# Antibody variants against a Pseudonocardia YdhG-like domain-containing protein

Target, the YdhG-like domain-containing protein: MPATASVDEQLHALLSPEPPAVAELVHRLRAVVRDAHPDLGERVNSGWHGLAFHHPRGGYVVALFPRDGGVNVGFEHGGDLPDPHGRLLGRGRTRDVRVEVGAGPDEEEVVVDYLDLAVDAALDRADHKAAARRR

Starting antibody Fv, numbered sequentially along each chain: VH: QVQLVQSGAEVKKPGSSVKVSCKASGGTDRYYIIHWVRQAPGQGLEWMGGIFPVYGTTDYNQRFKGRVTITADESTSTAYMELSSLRSEDTAVYYCARSYFILSDDDAIDYWGQGTLVTVSS VL: DIVMTQTPLSLSVTPGQPASISCRSSQSLLTPGWPTDLHWYLQKPGQSPQLLIYFVSNRASGVPDRFSGSGSGTDFTLKISRVEAEDVGVYYCMQLLESPYTFGQGTKLEIK

Predicted structure:
């Protein structure tokens, strides 16, 4: 899929091999991210099979990985986040929140909570970096 | 600090295959991409493909389609690149390199292996 | 494939003098709402490449501030304000926007 194709076209191509329920879940989670944080830029990475979201100032925030009949919501700096729901899986710097097909509004609210934390953390990193440069 | 250590130099005959390994040490992060890049003698860098080991997803330069296979074993932090149907033009230094899925501020540190010379001669 | 074209392919610089390397892409690297995936690498003699500049203008860890990057769209520049002996090697630009990821041909920097 050429880079000049729209995100919608690229996402359609990315999701074509996925079960319809997984594709629908990705579209729902994409909408959740965009509604909560409309400033995030997005990019489909067909080679790595994911949809990524980037804050213009804070950098990488989150990615959606369709996998194993559901979606992994990956946070590159997830290890730095508070874990209010006990839902951050993984070790090292990166964490996932696993969302299964059939997830409802309660699951979406959990994703938003972690997304809010991730955006705040990304902006804090950017502010700290900017302050260090002025000194 | 992350180090990428590659398997040793190889001399191969045309028509054979080579499999180069790349072992990561010193790091604990699992959201990374292993890229394979080659450099023929006196020439520039050419991206061959890569793998996202957490999910096993691969992406290949179409130039090598059908000849290159990239795999990874996350439990040993080792990636592999196999190039088949070797020709003399495949004589090059083969590098593995590590990046995160998406570059961010100063955590997008790029680590390269030491390179593996593969010589294809009859 | 996005073709990356570097100029010059070779340059020889007196120590303490500036150097400038141009990189042009065959198509725009802009992605709305996303940083431009244009990066610079230095390969010193006998060494593996190392990251120098990422996302057009951000210096990698440990890179001296005499290195700077700029540009947008299809035209990008790496500048060295005062060349030192340790700067010898081959400089590559690279795009990570579209597979296959591609490098410029390289610019060999030598001390005069």
């Amino acid at each position: 899929m050429p880079a000049t194709a729209s995100v919608d076209e690229q996402l359609h191509a990315l999701l074509s091999p996925e079960p319809p329920a997984v594709a629908e879940l990705v579209h729902r989670l994409r909408a959740v991210v965009r509604d909560a944080h409309p400033d995030l830029g997005e990019r489909v990475n067909s080679g790595w099979h994911g949809l990524a979201f980037h804050h213009p100032r804070g950098g990488y925030v989150v990615a959606l990985f369709p996998r194993d009949g559901g979606v992994n919501v990956g946070f590159e700096h997830g290890g730095d986040l508070p874990d209010p729901h006990g839902r951050l899986l993984g070790r090292g710097r990166t964490r996932d929140v696993r969302v299964e097909v059939g997830a409802g509004p309660d699951e979406e609210e959990v994703v938003v909570d972690y997304l809010d934390l991730a955006v705040d953390a990304a902006l804090d990193r950017a502010d700290h970096k900017a302050a260090a440069r002025r000194r | 600090q992350v180090q990428l250590v590659q398997s040793g130099a190889e001399v191969k005959k045309p028509g054979s295959s080579v499999k180069v390994s790349c072992k990561a040490s010193g790091g604990t992060d699992r959201y990374y991409i292993i890229h394979w890049v080659r450099q023929a003698p006196g020439q520039g860098l050419e991206w061959m493909g890569g793998i996202f080991p957490v999910y096993g997803t691969t992406d290949y330069n179409q130039r090598f389609k059908g000849r290159v296979t990239i795999t990874a074993d996350e439990s040993t932090s080792t990636a592999y690149m196999e190039l088949s149907s070797l020709r003399s033009e495949d004589t090059a230094v083969y590098y593995c390199a590590r990046s995160y899925f998406i570059l961010s501020d100063d955590d997008a540190i790029d680590y390269w292996g030491q390179g593996t010379l593969v010589t294809v001669s009859s | 494939d996005i073709v990356m074209t570097q100029t010059p392919l070779s340059l020889s610089v007196t120590p303490g003098q500036p150097a400038s390397i141009s990189c042009r892409s065959s198509q725009s690297l802009l992605t709305p709402g996303w940083p431009t995936d244009l990066h610079w690498y230095l390969q010193k003699p006998g060494q593996s490449p190392q990251l120098l500049i990422y996302f057009v203008s951000n210096r990698a860890s440990g890179v001296p501030d005499r290195f700077s990057g700029s540009g947008s769209g299809t035209d990008f520049t790496l500048k060295i304000s005062r060349v030192e002996a340790e700067d010898v090697g081959v400089y590559y630009c690279m795009q990570l926007l579209e597979s296959p990821y591609t490098f410029g041909q390289g610019t060999k920097l030598e001390i005069k």

All structures and shifts in binding here are computed predictions, not measurements.

## Heavy D107W and light D37L

What do these changes do to the binder's affinity for the target?

Prediction: Nothing meaningful, so the starting design remains the template, the best design so far. Heavy Asp107 and light Asp37 form salt bridges with target Arg93 and Arg43, respectively. The tryptophan finds no lasting partner, while the leucine rests against Arg43. That packing, with a new backbone hydrogen bond from light Leu97 to Arg43, may offset the lost bridges.

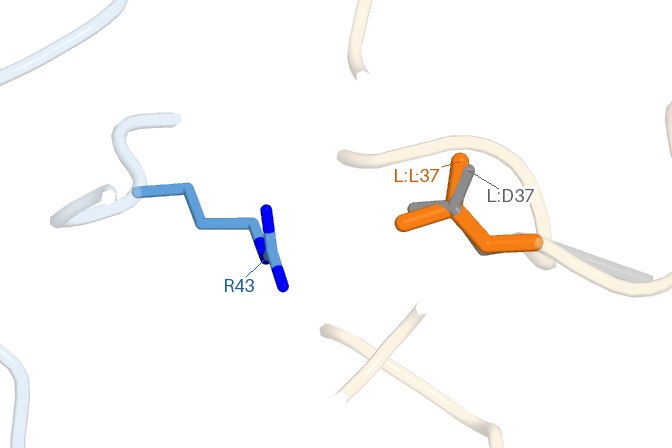
Light D37L beside target Arg43, with the old side chain gray, the new one orange and the target blue. Each close-up shows one of several predicted models, with close polar atoms joined by dashes; the text goes by what most predictions agree on, which may be fewer bonds.

## Heavy D107H

Is heavy D107H expected to enhance or reduce affinity?

Prediction: Neither. Histidine gives up the salt bridge to target Arg93 and nothing replaces it, which suggests that this bridge is dispensable.

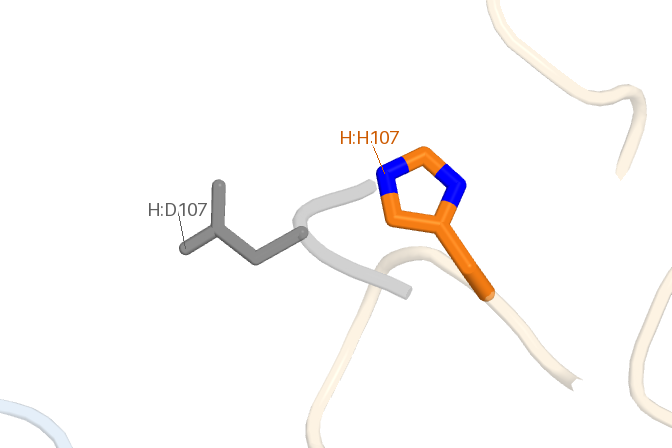
Heavy D107H, with the old binder laid onto the new pose.

## Heavy I33W and Y55D

Can this pair be regarded as beneficial for engaging the target?

Prediction: No, it is highly detrimental. In the template, heavy Ile33 touches target Trp48, while heavy Tyr55 lies against target Phe65 and Arg67 and hydrogen-bonds to Asn72. The mutant cannot be placed reliably. Crowding by tryptophan or a charge beside Phe65 could each be responsible.

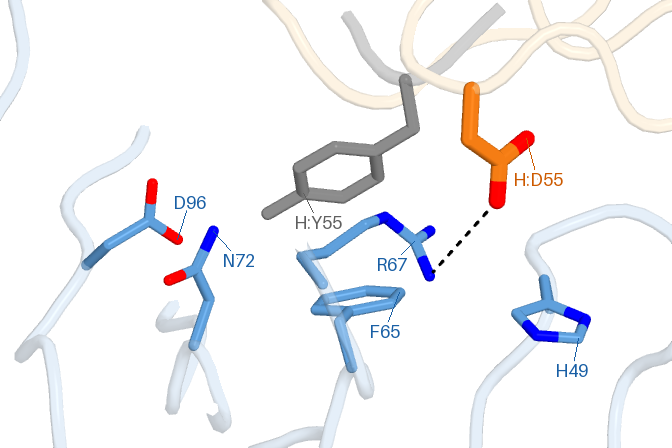
Heavy Y55D with target His49, Phe65, Arg67, Asn72 and Asp96.

## Light W34D

What happens to affinity when light W34D is introduced?

Prediction: It falls sharply. Light Trp34 spreads across target Gly41 to Arg43 and Ala52 to His54. The mutant has no dependable binding geometry, probably because a small, charged aspartate cannot cover that broad surface.

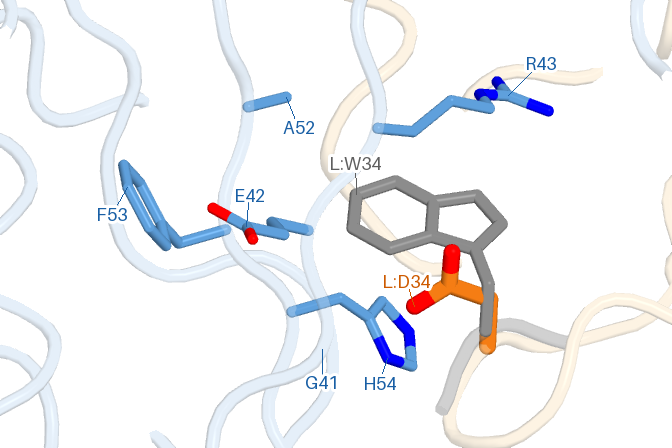
Light W34D laid onto the earlier pose, with target Gly41 to Arg43 and Ala52 to His54.

## Heavy I109E

What does heavy I109E do to affinity?

Prediction: It raises it, and this mutant becomes the template. Neither residue at this CDR-H3 position keeps hold of the target, and heavy Tyr100 loses its contact with target Glu76. The contacts do not explain the gain.

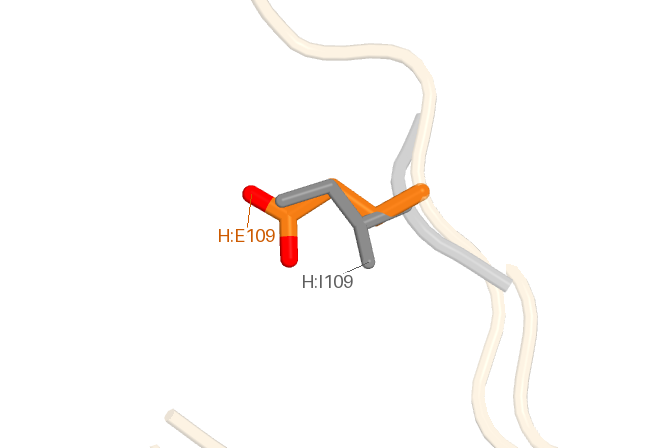
A close-up of heavy I109E.

## Heavy D29I and Y55F

Are these changes expected to enhance or reduce affinity?

Prediction: They should reduce it greatly. Heavy Asp29 hydrogen-bonds to the backbone of target Arg93, and heavy Tyr55 to target Asn72. Neither new side chain can make such a bond, but the mutant's placement is uncertain, and this pair alone cannot show which change matters.

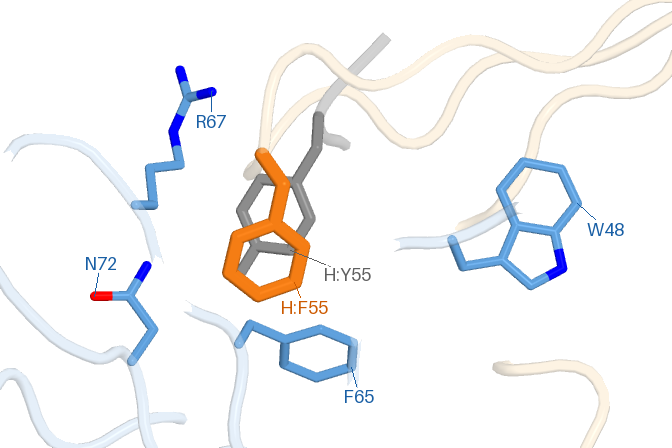
Heavy Y55F with target Trp48, Phe65, Arg67 and Asn72.

## Heavy D106I

Can heavy D106I be considered beneficial for binding?

Prediction: No, it is inconsequential. Heavy Asp106 only grazes Arg125 and Lys129 on a target helix, whereas isoleucine settles against both. Better packing may simply balance the loss of a negative charge near these basic residues.

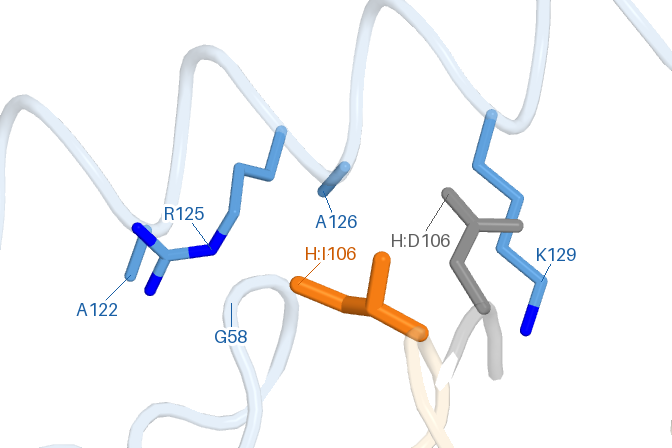
Heavy D106I with target Gly58, Ala122, Arg125, Ala126 and Lys129.

## Heavy Y55F

What happens to affinity when heavy Y55F is introduced alone?

Prediction: It rises, and the change joins the template. Phenylalanine keeps the ring against target Phe65 and Arg67 while giving up the hydrogen bond to Asn72. The site seems to value the ring over the hydroxyl, which also points to heavy D29I as the likely cause of the earlier pair's decline.

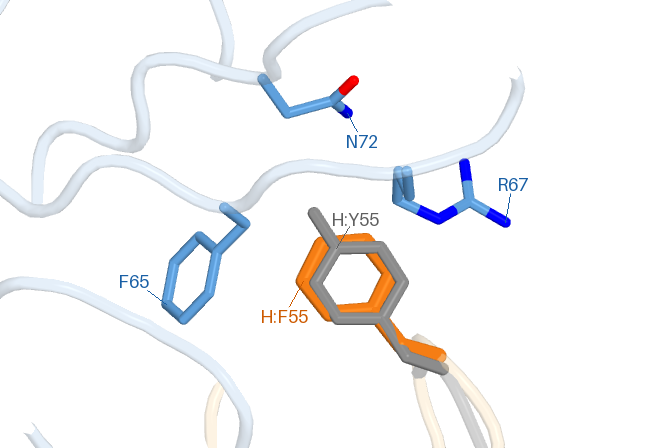
Heavy Y55F with target Phe65, Arg67 and Asn72.

## Heavy D29Y

What does heavy D29Y do to affinity?

Prediction: It lowers it severely. Tyrosine loses the hydrogen bond to the backbone of target Arg93 and finds no stable substitute. Salt bridges from heavy Arg30 to target Asp96 and from heavy Asp106 to target Lys129 also vanish. Heavy Asp29 may therefore help position the surrounding loops.

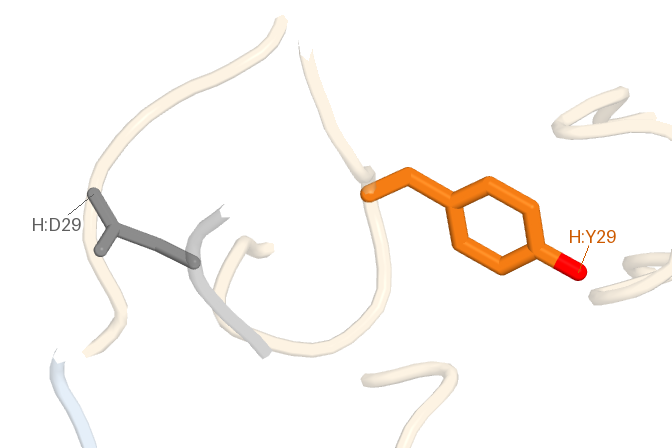
Heavy D29Y, with the old binder superimposed on the new pose.

## Heavy R30Y and light T31L

Is this pair expected to be affinity-enhancing or affinity-reducing?

Prediction: Enhancing, and both changes enter the template. Heavy Arg30 bridges to target Asp96 but sits near the like charge of target Arg91. Tyrosine instead lies along target Gly90 and Arg91 and hydrogen-bonds to the Leu89 backbone. Light Leu31 presses against target Arg43, which threonine only brushes. Reduced repulsion and closer packing may both help, though their shares cannot be separated.

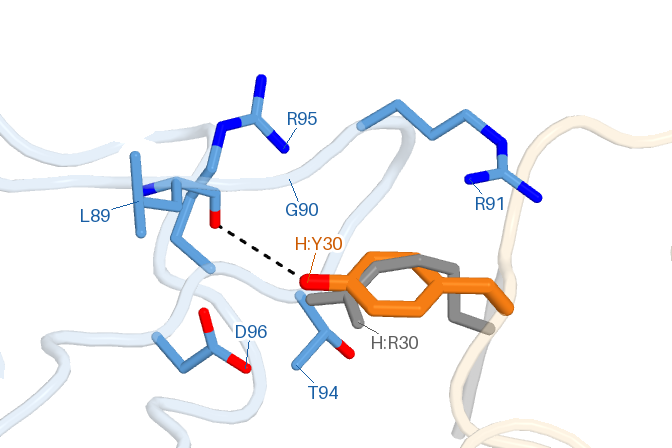
Heavy R30Y with target Leu89 to Arg91 and Thr94 to Asp96.

## Heavy I33Y and S104Q

Can these changes be regarded as beneficial for engagement?

Prediction: No, they are strongly detrimental. Heavy Tyr33 retains isoleucine's contact with target Trp48 and adds Gly47, but heavy Thr57 and Asp59 both lose Trp48. Heavy position 104 makes only glancing contacts before and after. As with I33W, a bulky ring may disturb the fit, although neither is tested alone.

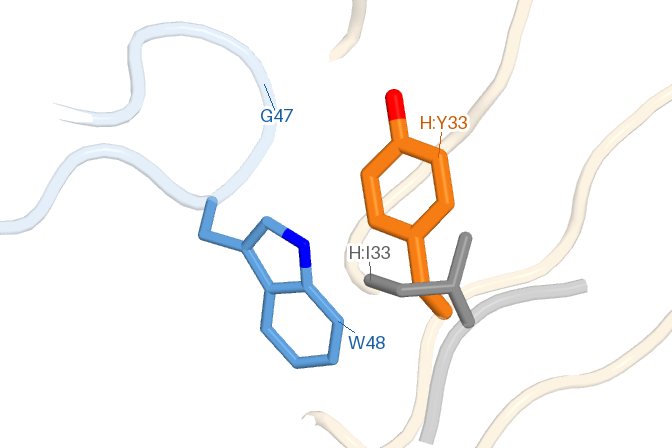
Heavy I33Y with target Gly47 and Trp48.

## Heavy T28I

What happens to affinity with heavy T28I?

Prediction: It holds steady. This position hydrogen-bonds to target Arg91 through its own backbone, so the bond survives. Isoleucine adds contact with target Gly92, to no evident benefit.

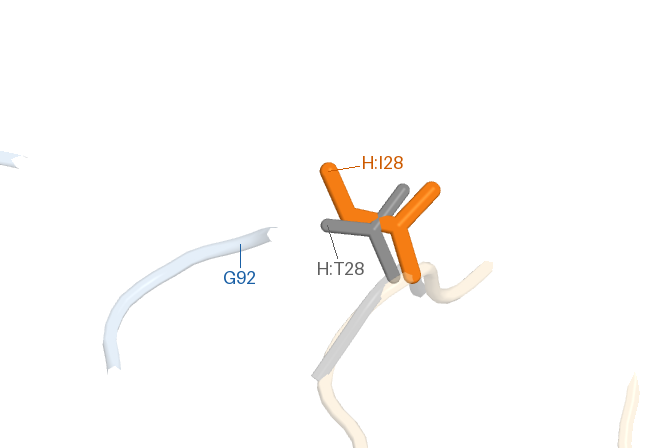
Heavy T28I beside target Gly92.

## Heavy F52Y and T57S

What does this pair do to affinity?

Prediction: It lowers it substantially. Heavy Tyr52 keeps phenylalanine's contacts with target Trp48 and Phe65 and adds Gly47, but heavy Ser57 loses threonine's hold on Trp48. Farther away, heavy Tyr30 releases target Leu89 to Arg91. The added hydroxyl, the missing methyl or both may shift how the antibody sits.

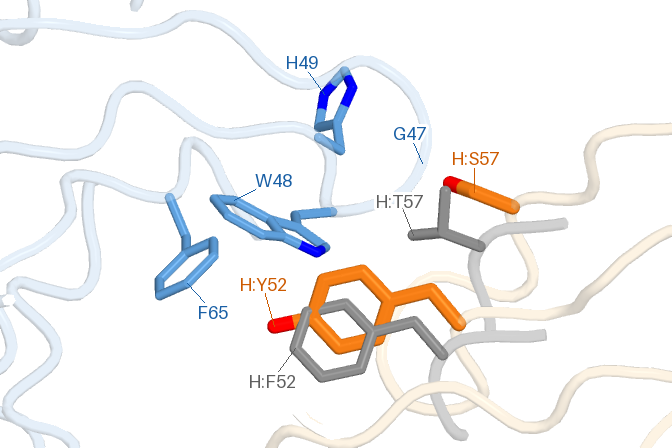
Heavy F52Y and T57S with target Gly47, Trp48, His49 and Phe65.

## Heavy I102L and light L96Q

Are these changes expected to strengthen or weaken binding?

Prediction: Neither. Heavy Leu102 meets target Tyr60 as isoleucine does, and light Gln96 keeps its backbone hydrogen bond to target Arg43. A similar hydrophobic group and an unchanged backbone plausibly explain the tolerance.

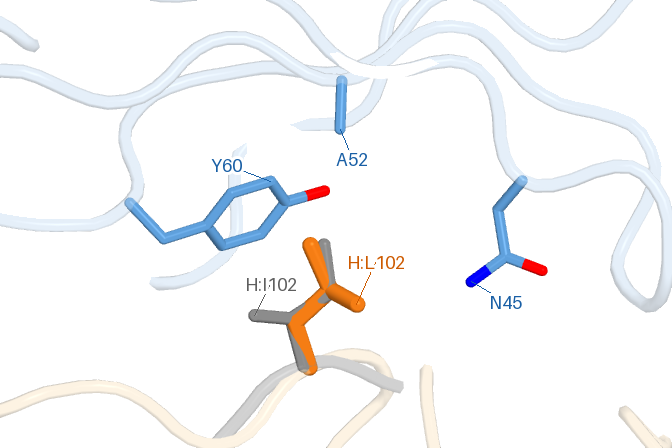
Heavy I102L with target Asn45, Ala52 and Tyr60.

## Heavy T28G

Can heavy T28G be counted as beneficial for binding?

Prediction: No, it makes little difference. Even glycine preserves threonine's backbone hydrogen bond to target Arg91. Together with T28I, this suggests that the side chain contributes little.

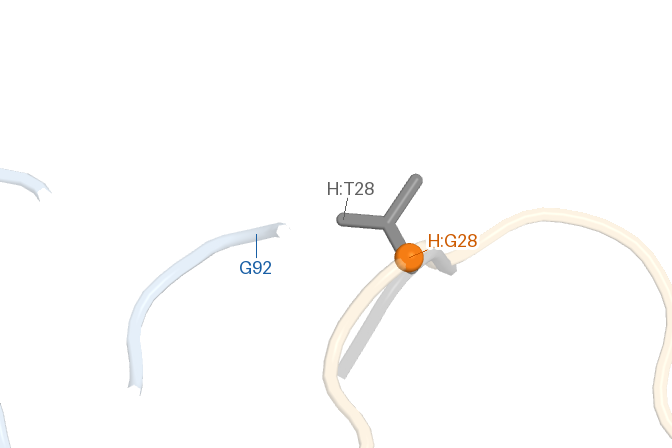
Heavy T28G beside target Gly92.

## Heavy Y100T

What happens to affinity when the binder carries heavy Y100T?

Prediction: It stays about level. Heavy Tyr100 leans on target Arg93, which threonine scarcely reaches. Either that contact is minor, or new packing between heavy Tyr31 and target Gly74 compensates.

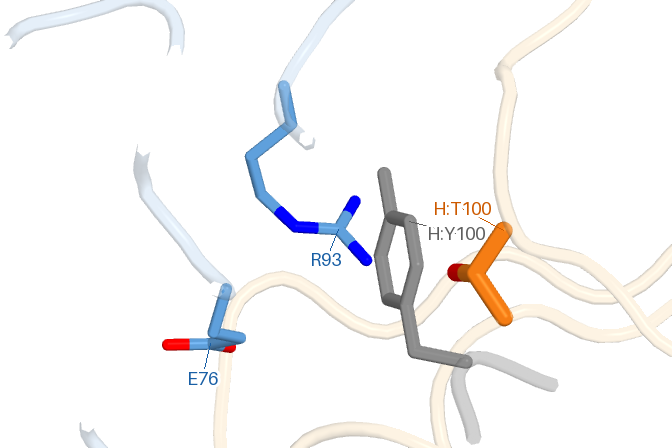
Heavy Y100T with target Glu76 and Arg93.

## Heavy V54Q

What does heavy V54Q do to affinity?

Prediction: Nothing appreciable. Valine has no persistent target contact, and the longer glutamine only skims target Arg67, as might be expected at the edge of an interface.

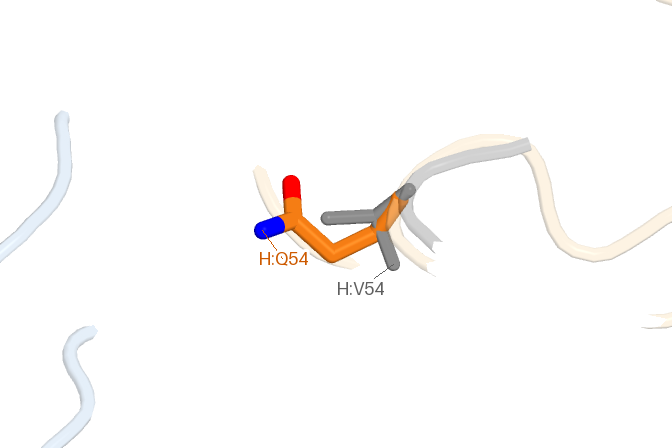
A close-up of heavy V54Q.

## What the target wants from a binder

The highest-ranked design carries heavy R30Y, Y55F and I109E with light T31L, and is predicted to bind far better than the start.

Its sequence: VH: QVQLVQSGAEVKKPGSSVKVSCKASGGTDYYYIIHWVRQAPGQGLEWMGGIFPVFGTTDYNQRFKGRVTITADESTSTAYMELSSLRSEDTAVYYCARSYFILSDDDAEDYWGQGTLVTVSS VL: DIVMTQTPLSLSVTPGQPASISCRSSQSLLLPGWPTDLHWYLQKPGQSPQLLIYFVSNRASGVPDRFSGSGSGTDFTLKISRVEAEDVGVYYCMQLLESPYTFGQGTKLEIK

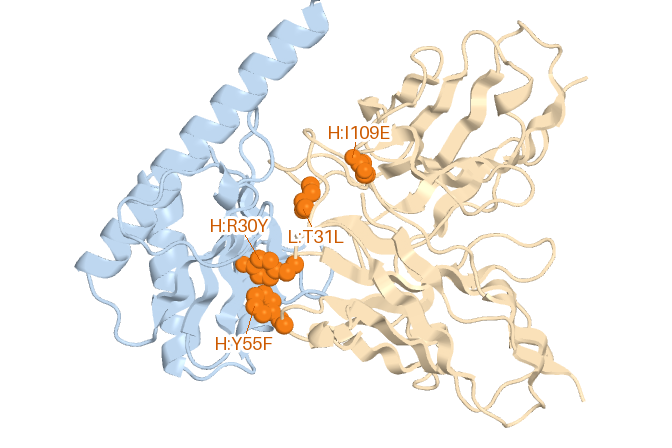
The final complex, with the target pale blue, the binder pale orange and side chains that differ from the start as orange spheres.

The predictions favor a close, largely hydrophobic fit around target Trp48 and Phe65, supplied by heavy Tyr31, Ile33, Phe52, Phe55, Thr57 and Phe101. They also favor a broad aromatic at light 34 and aspartate at heavy 29 for the backbone of target Arg93. Tyrosine at heavy 30 and leucine at light 31 are favored as a pair, lying against target Arg91 and Arg43, respectively. Glutamate at heavy 109 is preferred for reasons the contacts leave open.

Heavy 28, 54, 100, 102, 106 and 107 and light 37 and 96 tolerate the changes tried. The predictions argue against aspartate at light 34 and large hydrophobic residues at heavy 29. On the evidence of paired changes only, they also discourage bulky rings at heavy 33, a negative charge at heavy 55, and combining tyrosine at heavy 52 with serine at heavy 57.